Antibody substitutions against Reichenbachiella ElaA

The target is the ElaA protein from Reichenbachiella: MEIQIKKFHQLSPDQLYQILKLRVDVFVVEQNCPYPELDNSDQSAEHFFVEKDGVPKAYLRLNVSNENKAKISRVVTASDFRGKSASRKLIEKALEISKNQEEIKSVVLQAQDYLTDFYASFGFEKTSDVYLEDGIPHVDMGKQMNRE

The starting Fv, with heavy (HC) and light (LC) chains each numbered sequentially: VH: EVQLQESGPSLVKPSQTLSLTCSVTGDSTTIDFLSWIRKFPGNKLEYMGYIIDDGFTFYHPSLKSRISITRDTSKNQHYLQLSSVTTEDTATYYCANYLGDYWGEGTLVTVSA VL: DIVLTQSPATLSVTPGDSVSLSCRASQSVDNGLHWYQQKSHESPRLLIKYASILASGIPSRFSGSGSGTDFTLSINSVETEDFGMYFCQQSWGMPRTFGGGTKLEIK

All structures and binding outcomes here are computed predictions, not measurements.

1. HC D101E lengthens an acidic CDR-H3 residue that has no stable contact with the target. How does this design bind compared with the incumbent, the best design so far? Prediction: About as tightly. E101 makes no lasting contact either, which probably explains the indifference. The starting design stays.

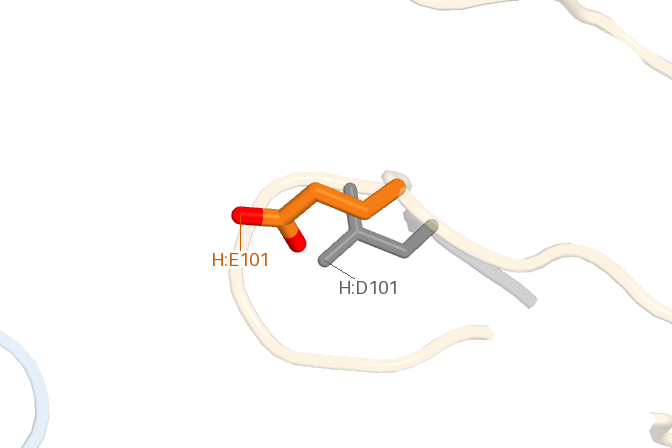
HC D101E, old side chain in gray and new in orange, with no target residue (blue in these close-ups) near enough to show. Dashes in these pictures mark polar contacts in a single prediction; the text goes by what most predictions agree on, which may be fewer bonds.

2. LC M94, in CDR-L3, rests against the target's helical residue D117. Is binding better after M94S, or not? Prediction: Better, yes. S94 hydrogen-bonds to D117, although LC R96 loses its salt bridge to that residue. A small hydroxyl may suit the carboxylate better than a greasy methionine. This design becomes the incumbent.

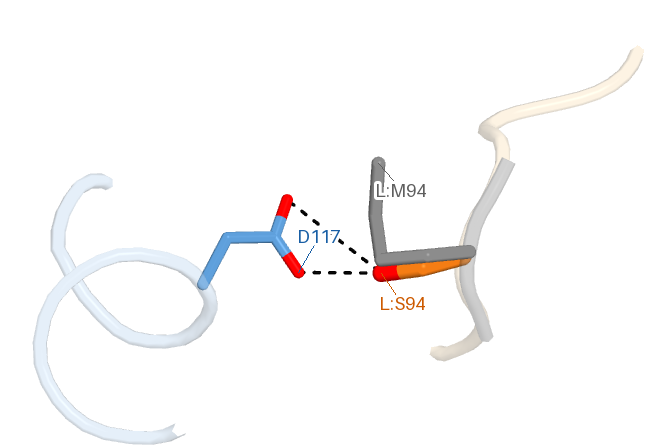
LC M94S beside target D117.

3. HC Y98, in CDR-H3, hydrogen-bonds to target D113 and lies against both D113 and Y114. Were the binder to carry Y98H, how would it fare? Prediction: Likely on par with the incumbent. Histidine keeps the packing without the hydrogen bond, suggesting that the bond adds little. Y98 stays.

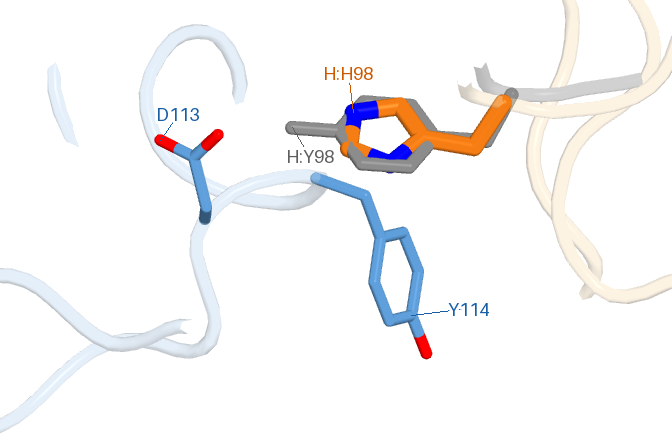
HC Y98H with target D113 and Y114.

4. HC D32, in CDR-H1, leans on target Y114. Is the D32S design going to bind worse? Prediction: No, about equally. Serine touches the same ring, so the contact seems not to need a negative charge. The substitution is dropped.

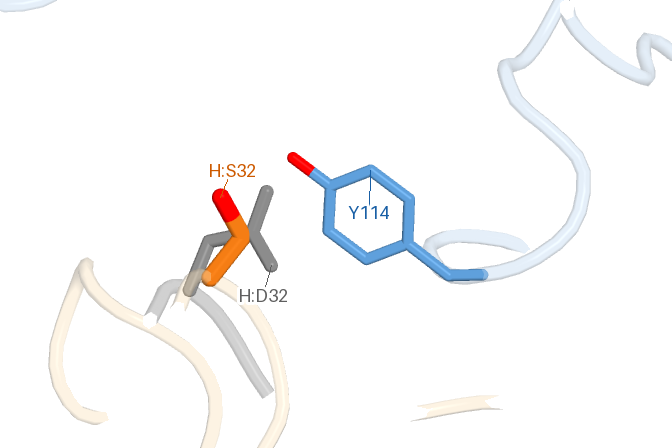
HC D32S next to target Y114.

5. HC Y98M replaces the ring that meets target D113 and Y114 with a flexible chain. Is this design a poorer binder than the incumbent? Prediction: No, an equivalent one. M98 keeps only the Y114 contact. HC D32 leaves Y114, takes over HC D53's salt bridge to target R82 and nears the like-charged target E30, while HC F33 reaches target L115. These shifts may roughly cancel, and Y98 stays.

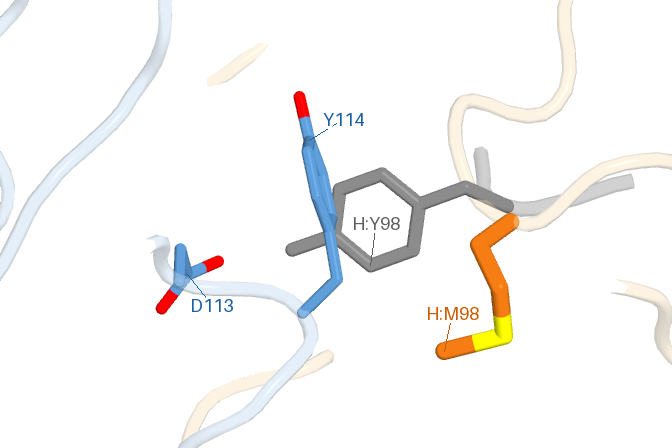
HC Y98M with target D113 and Y114.

6. HC F58Y adds a hydroxyl to a CDR-H2 ring that sits against target D117. How does this design compare with the incumbent? Prediction: It binds much the same. Tyrosine makes the same contact, and its hydroxyl finds no partner on the target. The incumbent stands.

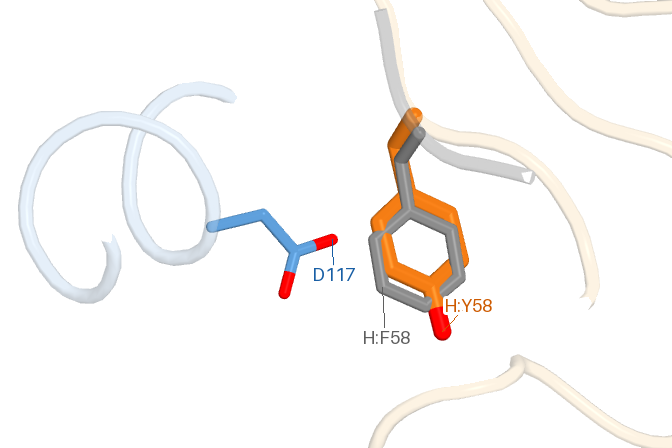
HC F58Y beside target D117.

7. LC Y50, in CDR-L2, hydrogen-bonds to target D113 and nestles against D113, V130 and P137. Is binding better after Y50S, or not? Prediction: No, it is far worse. Serine only grazes V130. It is apparently too short to cover the nonpolar patch and reach D113 as tyrosine does. New contacts from HC D32 to target Y114 and HC D54 to target F118 do not compensate, and Y50 stays.

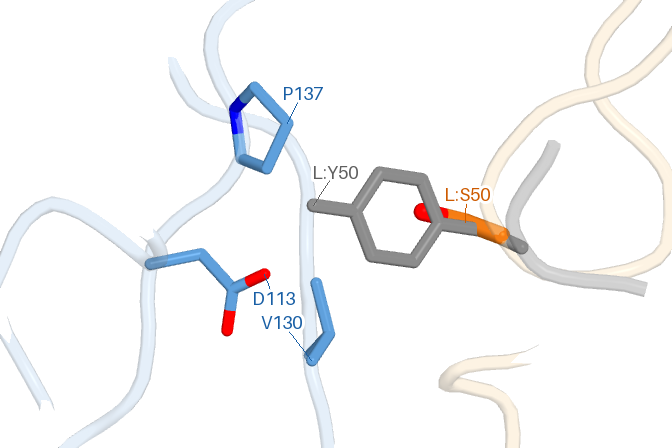
LC Y50S with target D113, V130 and P137.

8. HC G55, in CDR-H2, has no stable target contact, and LC S91, in CDR-L3, just brushes target D113 and K126. Were the binder to carry both G55A and S91D, how would it fare? Prediction: Likely worse than the incumbent. A55 meets target G83, HC D54 hydrogen-bonds to the target backbone at G83 and S87, and HC I52 reaches target L115. But D91 puts a negative charge near D113. Repulsion is a plausible cause, though neither substitution is tested alone. Both are dropped.

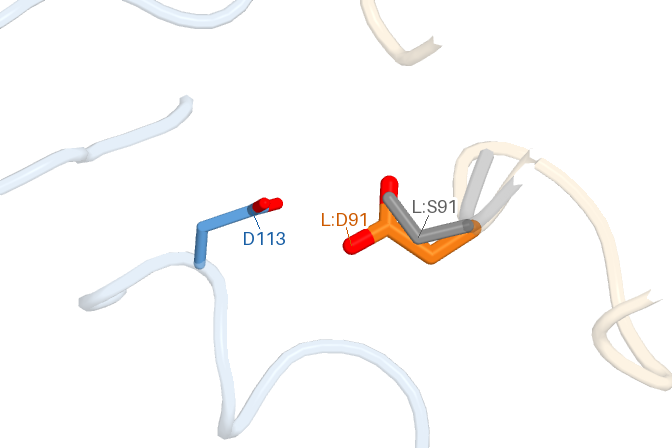
LC S91D near target D113.

9. HC F58V swaps the ring against target D117 for a small branched side chain. Is this design going to bind worse? Prediction: No, better. Valine still touches D117, and HC F56 gains contact with target S121, while LC S94 loses its hydrogen bond to D117. Less bulk may let CDR-H2 settle against the helix. This is the new incumbent.

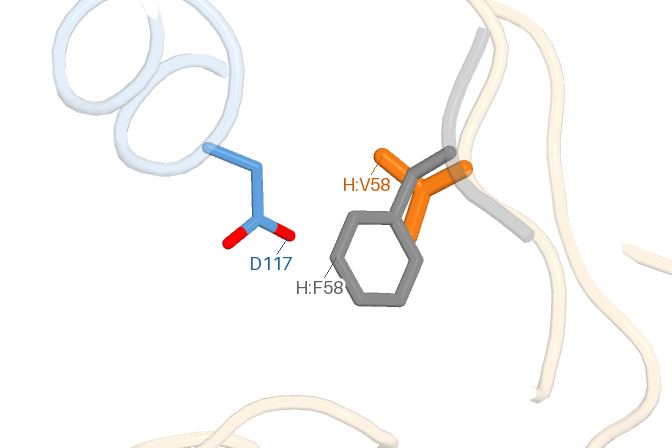
HC F58V beside target D117.

10. HC D32P puts a rigid residue where aspartate touches target Y114. Is this design a poorer binder? Prediction: No, an equivalent one. Proline keeps the contact, and LC W92 picks up target D129. As with serine, the position appears tolerant. D32 stays.

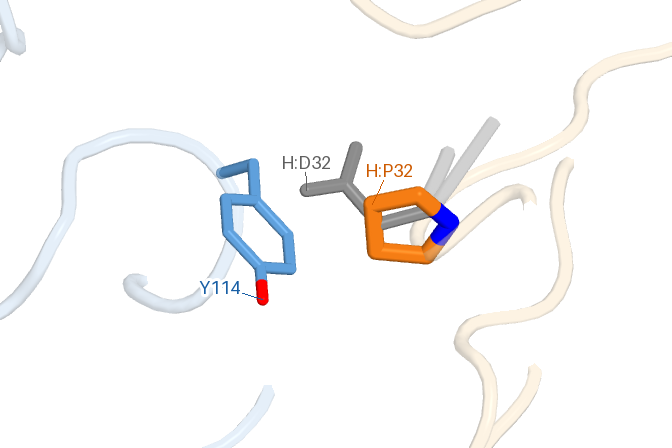
HC D32P next to target Y114.

11. HC F33, in CDR-H1, lies against target Y114, and LC D30, in CDR-L1, sits near the like-charged target loop residue D129. How does a design with F33L and D30R bind compared with the incumbent? Prediction: More tightly. L33 keeps the Y114 contact, and R30 presses against D129 and forms a salt bridge. HC I52 also reaches target L115, and LC W92 reaches target D129 and V130. Turning repulsion into attraction is an appealing explanation, but the two substitutions' effects cannot be separated. Both carry forward.

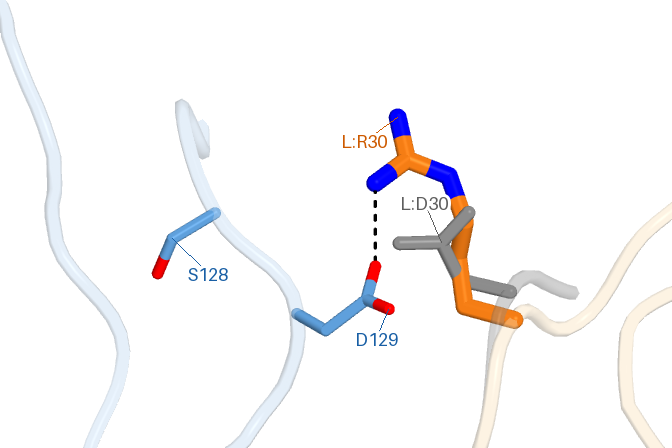
LC D30R with target S128 and D129.

12. HC Y50, in CDR-H2, touches target D117 and hydrogen-bonds to it. Is binding better after Y50M, or not? Prediction: Not better; essentially unchanged. Methionine only skims D117, HC D53 packs less against target R82, and LC W92 lets go of target D129 and V130. The contacts do not explain why these losses cost so little. Y50 stays.

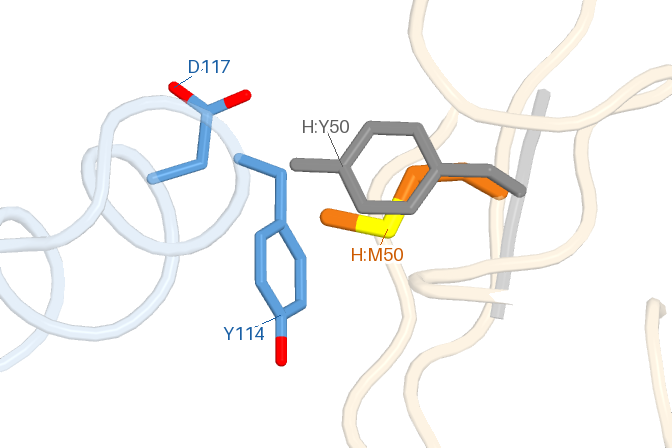
HC Y50M with target Y114 and D117.

13. LC S91A removes the hydroxyl from a residue lightly touching target D113 and K126. Were the binder to carry it, how would it fare? Prediction: Likely on par with the incumbent. Alanine only brushes K126, so the hydroxyl seems dispensable. The substitution is not kept.

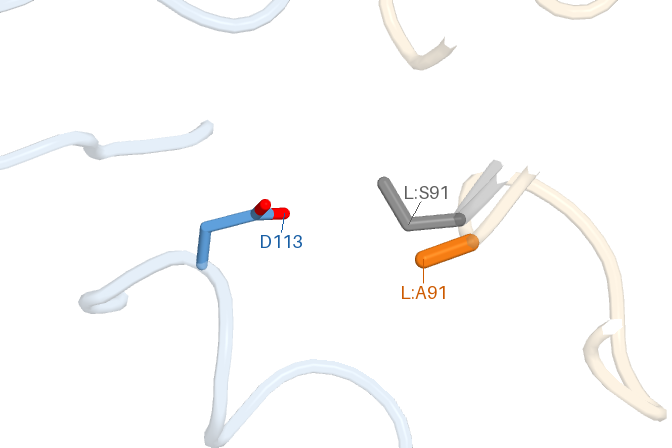
LC S91A near target D113.

14. HC V58I adds a carbon to the side chain resting on target D117. Is this design going to bind worse? Prediction: No, about equally. Isoleucine holds the same contact, consistent with this spot preferring branched aliphatic residues to rings. V58 stays.

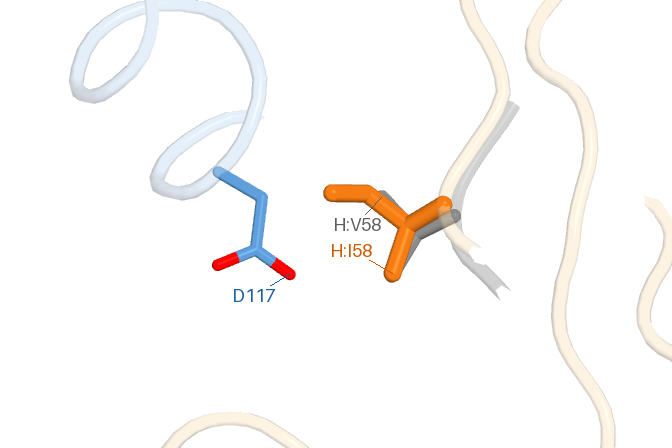
HC V58I beside target D117.

The best design overall is design 11, which carries HC F33L and F58V with LC D30R and M94S. It is predicted to bind far better than the start, with a confidently modelled interface.

Its sequence: VH: EVQLQESGPSLVKPSQTLSLTCSVTGDSTTIDLLSWIRKFPGNKLEYMGYIIDDGFTVYHPSLKSRISITRDTSKNQHYLQLSSVTTEDTATYYCANYLGDYWGEGTLVTVSA VL: DIVLTQSPATLSVTPGDSVSLSCRASQSVRNGLHWYQQKSHESPRLLIKYASILASGIPSRFSGSGSGTDFTLSINSVETEDFGMYFCQQSWGSPRTFGGGTKLEIK

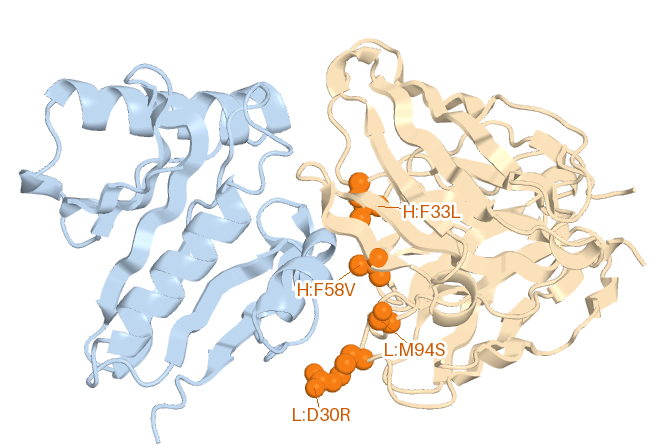
The final complex, with the target in pale blue, the binder in pale orange and the side chains that differ from the start as orange spheres.

What does this target want? The predictions favor a binder that covers the helix from D113 to S121 and reaches the stretch from K126 to L132. The clearest requirement is at LC 50, where tyrosine bonds to target D113 and covers V130 and P137. On the helix, they favor valine or isoleucine over a ring at HC 58, with HC I52 and F56 supplying hydrophobic contact around target F118. Near target D117, serine is preferred to methionine at LC 94, although its hydrogen bond does not persist. Arginine at LC 30, facing target D129, is favored in combination with leucine at HC 33.

HC 32, 50, 98 and 101 tolerate the replacements tried, so not every modelled hydrogen bond is essential. The predictions argue against shrinking LC Y50 to serine and, more tentatively, against acidic side chains facing target D113 or D129. LC 91 is probably best left small and neutral.